The target is a DUF7674 family protein from Burkholderiales.

Target sequence: MMEEVHTIFLNNLTRIQAIHQAKVAAVQYWGDDIPLTVLFAELGRAIVSEFEKFSHEERAYVFDVVEQGMNSSDAVLSTAVATGLLEAISAKISKDPNLDRKLDSQLGTVSKKYLNDWSNWHTSK

Starting nanobody, numbered sequentially along the chain: QVQLVESGGGLVQAGGSLRLSCAASGYTFSILFMGWFRQAPGKEREGVAAMGSGSGSTLYADSVKGRFTISRDKGKNTVYLQMDSLKPEDTATYYCAAGVLVSRNDIEKQWGQGTQVTVSS

The two are predicted to dock like this:
């Protein structure tokens, strides 16, 4: 069962029509029992695919919602944003230096920290 | 708390193949990624491969690209390392690791006990 904080996050993010359509497509493909982390990975890929079509205001909004998810006290939500949404963004932009630069400028502080930690997965701790 | 159990190590001739498995149990919804590290005697532990739990994205050490493949069972928190074209320099203790969110913005690795891989010439 999805917690209310997860539903609020998804409703905020899917106010952007292209992201809403990606959610619908993901649920159609994976089924209603799609894991949250998998759903968020599909949304992250859609954000990259549609990024150039977003207005400046839409870009700021989307990445503010993402940062709010990373700052959530709900570990299920923040984990899904991190390993699902942010990792999918990172993987997709890693092959496009210009897009990488544009998206990096939009990422919040906690989002950037996570992606740095992910890219340095091989270091000690 | 996450528990990791590795299996599949052994002795193999150069050019051969092995498949390692790692099953995670316990508090698994906080796992951000799972992967493999290795340590040869007298050397530092080094990362081999990792896979993001949500994204399924893979990362590899340069020394194993094209020879090793990380994969997972859908929905079971089990990852595999397929090791092909093995070389004597791949000889090491292989450790499964899970990157786990332990507090807001803090990630720690949880480690398995290790499984020995020995590649003879």
């Amino acid at each position: 069962m999805m917690e209310e904080v997860h539903t609020i996050f998804l409703n905020n993010l899917t106010r952007i029509q292209a992201i809403h359509q990606a959610k619908v497509a993901a649920v159609q493909y994976w089924g209603d029992d799609i894991p949250l982390t998998v759903l968020f990975a599909e949304l992250g890929r859609a954000i990259v695919s549609e990024f150039e079509k977003f207005s400046h205001e839409e870009r700021a909004y989307v990445f503010d919602v993402v940062e709010q998810g990373m700052n959530s006290s709900d570990a299920v939500l923040s984990t899904a944003v991190a390993t699902g949404l942010l990792e999918a963004i990172s993987a997709k932009i890693s092959k496009d230096p210009n897009l990488d630069r544009k998206l990096d400028s939009q990422l919040g502080t906690v989002s950037k920290k996570y992606l740095n930690d992910w890219s340095n997965w091989h270091t000690s701790k | 708390q996450v528990q990791l159990v590795e299996s599949g190590g052994g002795l193999v001739q150069a050019g051969g193949s092995l498949r390692l498995s790692c099953a995670a149990s316990g508090y698994t919804f906080s796992i951000l990624f799972m992967g493999w590290f290795r340590q040869a005697p007298g050397k530092e532990r080094e990362g081999v491969a990792a896979m993001g739990s949500g994204s399924g994205s893979t990362l590899y050490a340069d020394s194993v690209k094209g020879r090793f493949t990380i994969s997972r069972d859908k929905g079971k928190n089990t990852v595999y390392l397929q090791m092909d074209s093995l070389k004597p320099e791949d000889t090491a203790t292989y450790y499964c690791a899970a990157g786990v969110l332990v507090s807001r913005n803090d990630i720690e690795k949880q480690w398995g006990q290790g499984t020995q891989v020995t590649v003879s010439s």

Every structure here is predicted, and every verdict on binding is computed from those structures rather than measured.

Our first variant makes two swaps in the nanobody, G52F in CDR2 and K109Q in CDR3, and is predicted to diminish binding sharply. In the parent sequence, meaning our best design so far, G52 only grazes target T83, E87 and W118, while K109 hydrogen-bonds to the backbone of target W121 and rests against K125. The variant has no reliable pose, so we cannot tell which swap does the damage.

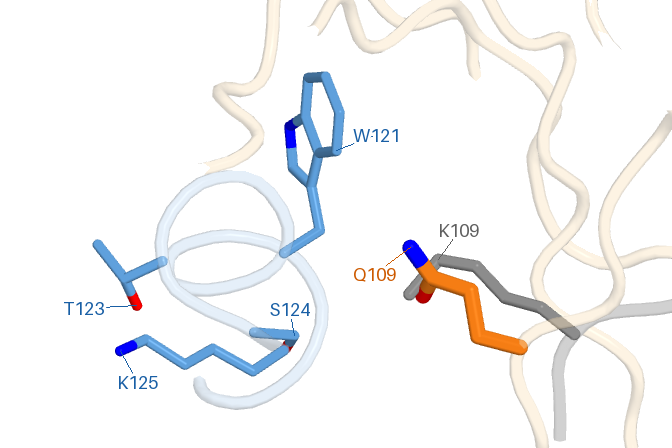
K109Q is shown near target W121, S124 and K125, with the old side chain gray, the new one orange and target residues blue. The close-ups each come from a single predicted structure, whose polar contacts are dashed; the discussion ignores those that don't recur across predictions.

Next, G52L comes with L101T in CDR3, and predicted binding again diminishes steeply. Like G52, L101 makes only light contact in the parent sequence, in its case with target A75, S78 and T79. Such faint contacts do not explain the loss, and the variant cannot be placed with confidence.

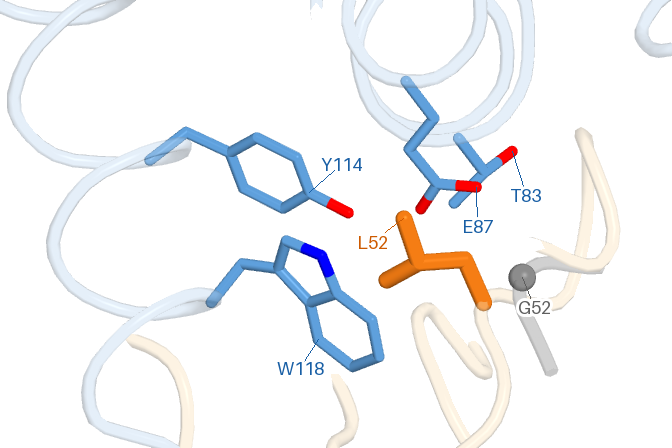
G52L appears beside target T83, E87, Y114 and W118.

Pairing L101K with N105G, both in CDR3, leaves predicted binding about the same. The lysine still brushes target S78 and T79, while the glycine gives up packing on target V110 and a backbone hydrogen bond to K113. Neither original side chain seems essential in this pose, and we keep the parent sequence.

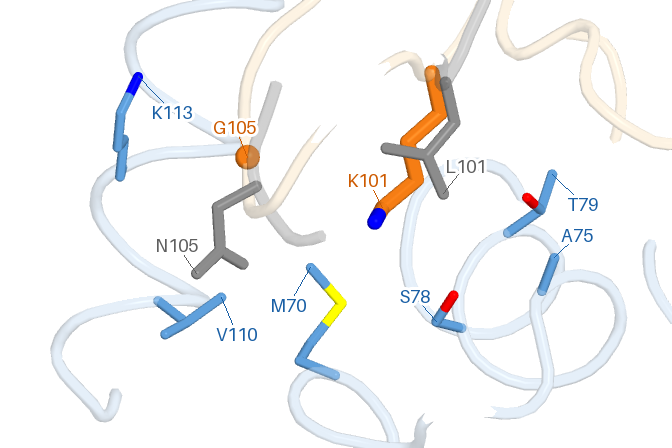
L101K and N105G are shown with target S78, T79, V110 and K113.

Over in CDR1, F29L with L32F is predicted to diminish binding greatly. F29 ordinarily lies against target V76, and L32 nestles among target T79, T83 and Y114, its backbone hydrogen-bonding to T83. A rigid ring may fit that spot poorly, but with two swaps and no dependable pose, that is a guess.

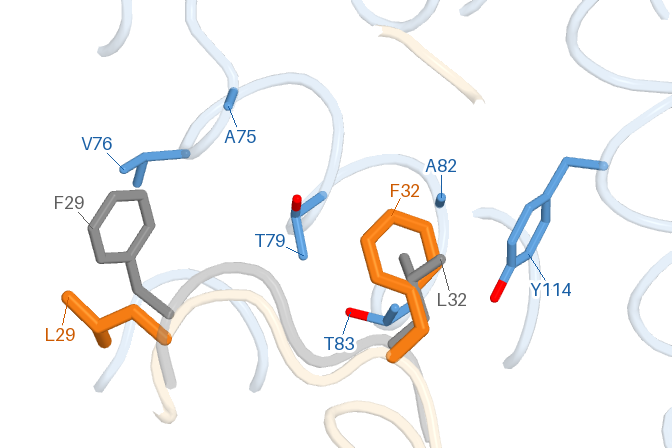
L32F and F29L appear with target V76, T79, T83 and Y114.

Now take L32R with the CDR3 swap E108D. Predicted binding is much diminished, and no convincing pose emerges. Since E108 only skims target K125, suspicion falls on L32R, which puts a long, charged side chain where leucine packs against the target's threonines and tyrosine.

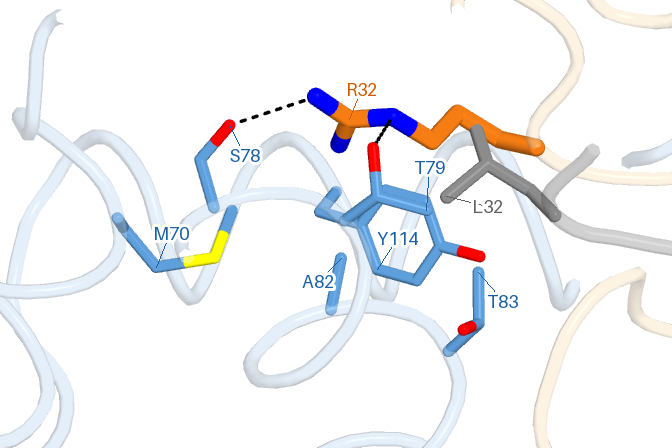
L32R is drawn among target T79, A82, T83 and Y114.

The adjacent CDR2 swaps G54Q and S55R are predicted to diminish binding severely. In the parent sequence, both positions hydrogen-bond through their backbones to target T83, and S55 also bonds to target E87. Larger side chains could disrupt this close approach, though there is no trustworthy pose to check.

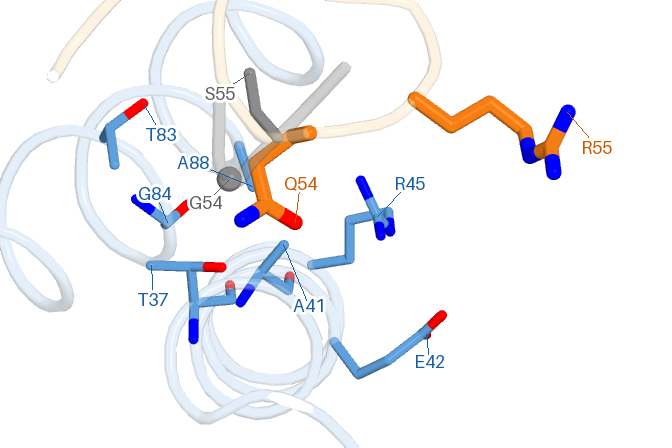
G54Q and S55R, laid onto the earlier pose, are shown near target R45, T83, G84 and A88.

F29W together with K109F is predicted to boost binding. The broader tryptophan ring keeps target V76 and reaches A75 as well, whereas F109 loses the lysine's hydrogen bond and merely grazes target W121. Extra nonpolar packing may outweigh that loss, although we cannot credit either swap alone. Both enter the parent sequence.

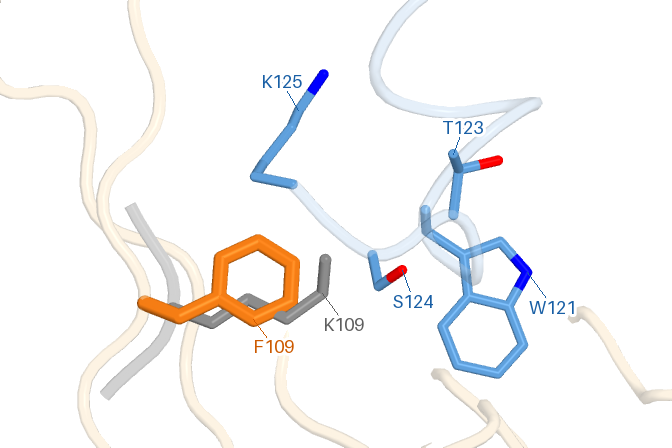
K109F appears beside target W121, S124 and K125.

On that background, G52R with the CDR3 swap I107L strongly diminishes predicted binding. G52 has little contact to lose, while I107 sits against target Y114 and D117. One swap adds bulk and charge, and the other moves a side-chain branch, but without a reliable pose the cause stays open.

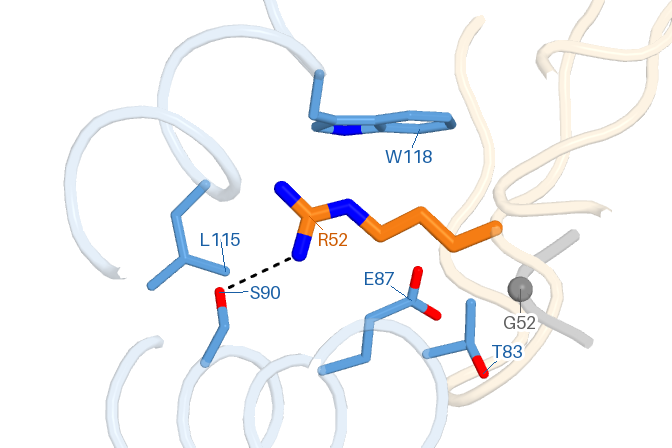
G52R is shown with target T83, E87 and W118.

Trimming two CDR2 residues, with S55A and L59V, is predicted to diminish binding. The valine still meets target W118 and W121, and the alanine keeps the backbone bond to target T83. But the serine's hydrogen bond to target E87 is gone, and although binder S57 now bonds to E87, that may not make up for the missing hydroxyl or the shorter side chain at 59.

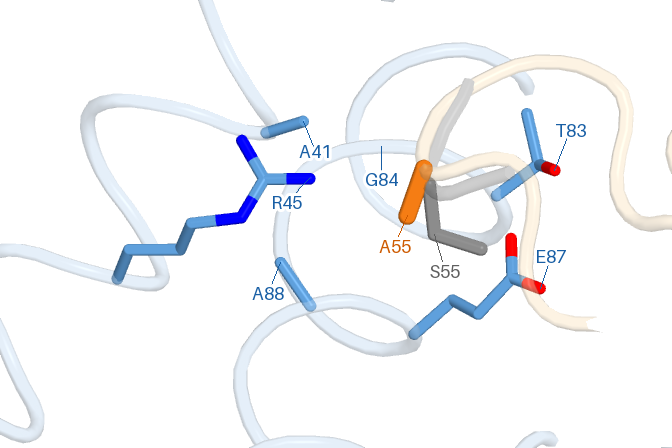
S55A appears near target T83, E87 and A88.

With G52A and G54M, predicted binding is heavily diminished, and the pose is uncertain. Glycine permits backbone shapes that other residues resist, so replacing both may distort the turn that lets G54 bond to target T83.

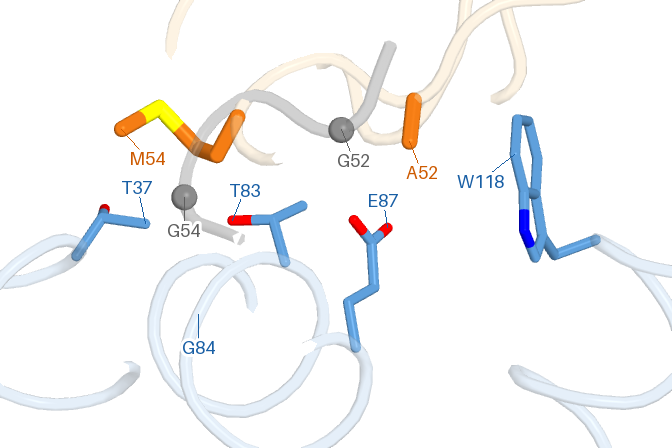
G54M and G52A are drawn with target T83, G84, E87 and W118.

The next variant combines G52R with G99Y in CDR3, and it is predicted to boost binding. R52 forms a salt bridge with target E87, hydrogen-bonds to Y114 and lies against T83 and W118. Position 99, previously without a steady contact, now sets a tyrosine against target Y114 and D117 and hydrogen-bonds to D117.

The pose also shifts: binder W29 leaves target A75 and V76 for N71, S72 and S73, and binder L32 leaves target T79. Notice that the same arginine fares badly alongside I107L, so its value appears to depend on its partners. We carry both G52R and G99Y forward.

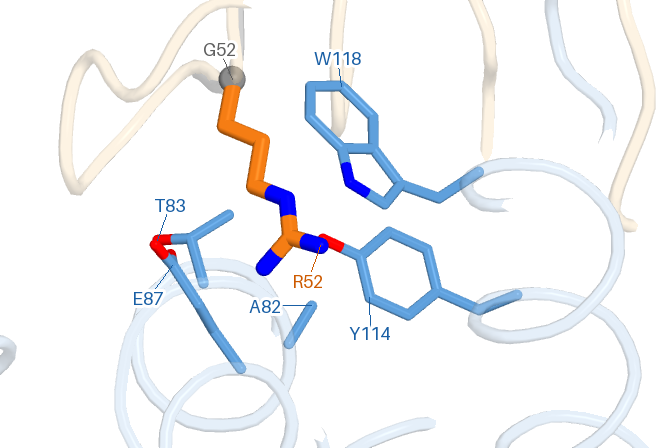
G52R is shown with target T83, E87, Y114 and W118, the old binder laid onto the new pose.

For I31E in CDR1 plus F109Y, the prediction is greatly diminished binding. I31 lightly touches target T79, while the glutamate finds no steady partner. F109 now packs against target D117 and S124, which the tyrosine only skims, and binder S55 loses its packing and backbone bond to target T83. The interface seems to loosen in several places, though either swap could be responsible.

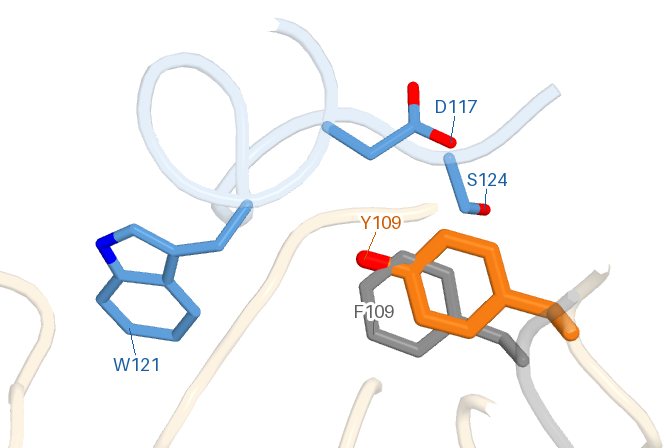
F109Y appears beside target D117, W121 and S124.

Combining F33N in CDR1 with Y99F is predicted to diminish binding drastically. The first removes a ring that lies against target Y114 and W118, and the second removes the hydroxyl that presumably bonds to target D117. Either loss could matter, and no credible pose remains to separate them.

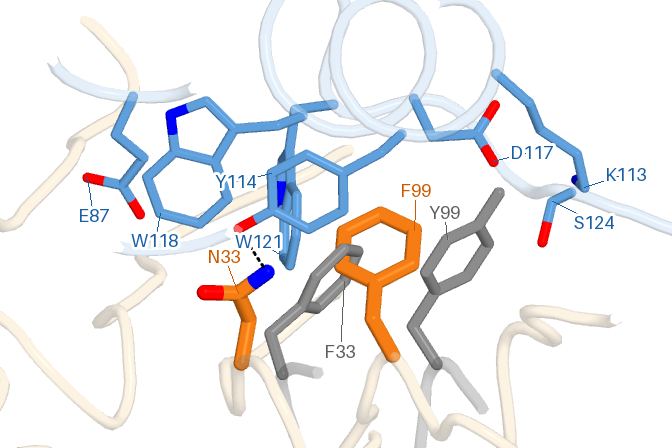
Y99F and F33N are shown among target Y114, D117, W118 and W121.

When F33H accompanies R52N, modelled binding is again far diminished, with no settled pose. Histidine offers the target's aromatic residues a smaller, more polar ring. Asparagine is short and neutral, so it cannot reproduce the arginine's salt bridge to target E87. Both changes plausibly contribute.

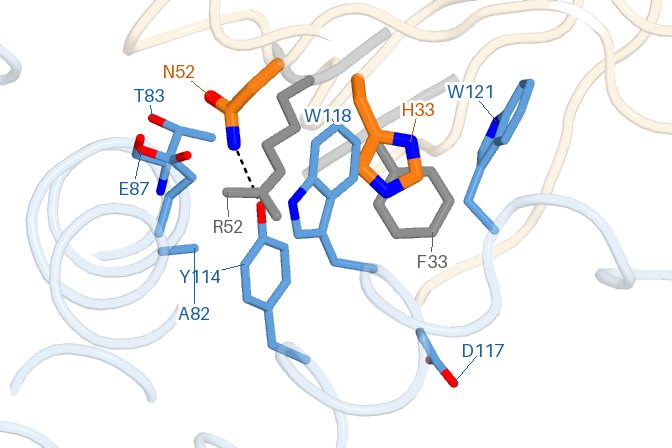
R52N and F33H appear with target T83, E87, Y114 and W118.

A50V in CDR2, joined by I107L, is predicted to boost binding. The valine brings more nonpolar bulk to the same target residues, W118 and W121. The leucine keeps the isoleucine's current contacts with target V110 and K113 and adds Y114. Snugger packing is a reasonable explanation, and the shifted pose may be why I107L is now accommodated. Both swaps are kept.

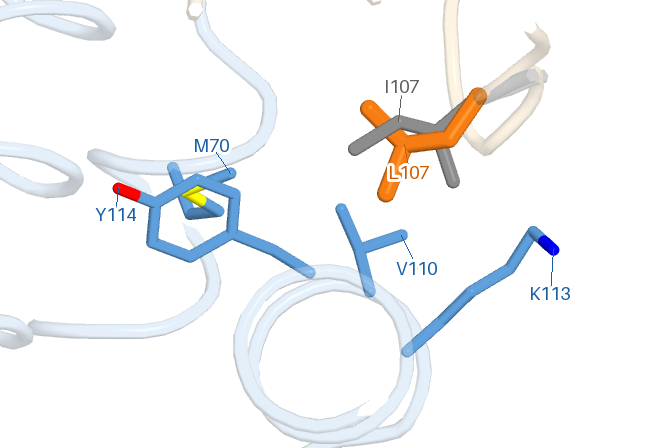
I107L is drawn with target M70, V110, K113 and Y114.

That variant is the best overall. It carries F29W, A50V, G52R, G99Y, I107L and K109F, which together are predicted to boost binding greatly over the start.

Final sequence: QVQLVESGGGLVQAGGSLRLSCAASGYTWSILFMGWFRQAPGKEREGVAVMRSGSGSTLYADSVKGRFTISRDKGKNTVYLQMDSLKPEDTATYYCAAYVLVSRNDLEFQWGQGTQVTVSS

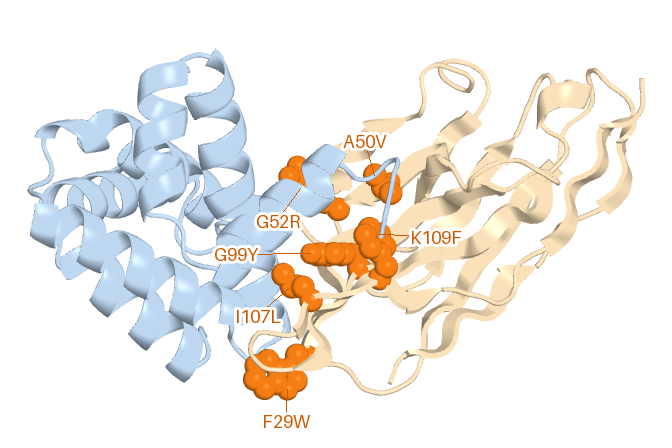
The whole final complex shows the target in pale blue and the binder in pale orange, with side chains that differ from the start as orange spheres.

So what does this target want from a binder? The predictions favor nonpolar cover for its aromatic residues Y114, W118 and W121, supplied by binder L32, F33, V50, L59, L107 and framework F37. They also favor polar partners for its acidic residues: an arginine at 52 for target E87, together with a tyrosine at 99 for target D117. Small residues at binder 54 and 55 keep backbone bonds to target T83, with serines at 55 and 57 also bonding to E87. Binder W29 and F109, favored as a pair, lay rings against the target around S72 and S124.

The predictions argue against bulk at binder 54 and 55, a ring or charge at 32, polar replacements at 33, and the pairing of I31E with F109Y. Each warning comes from swaps made two at a time, and as G52R and I107L show, a swap that fares poorly in one combination can be favored in another.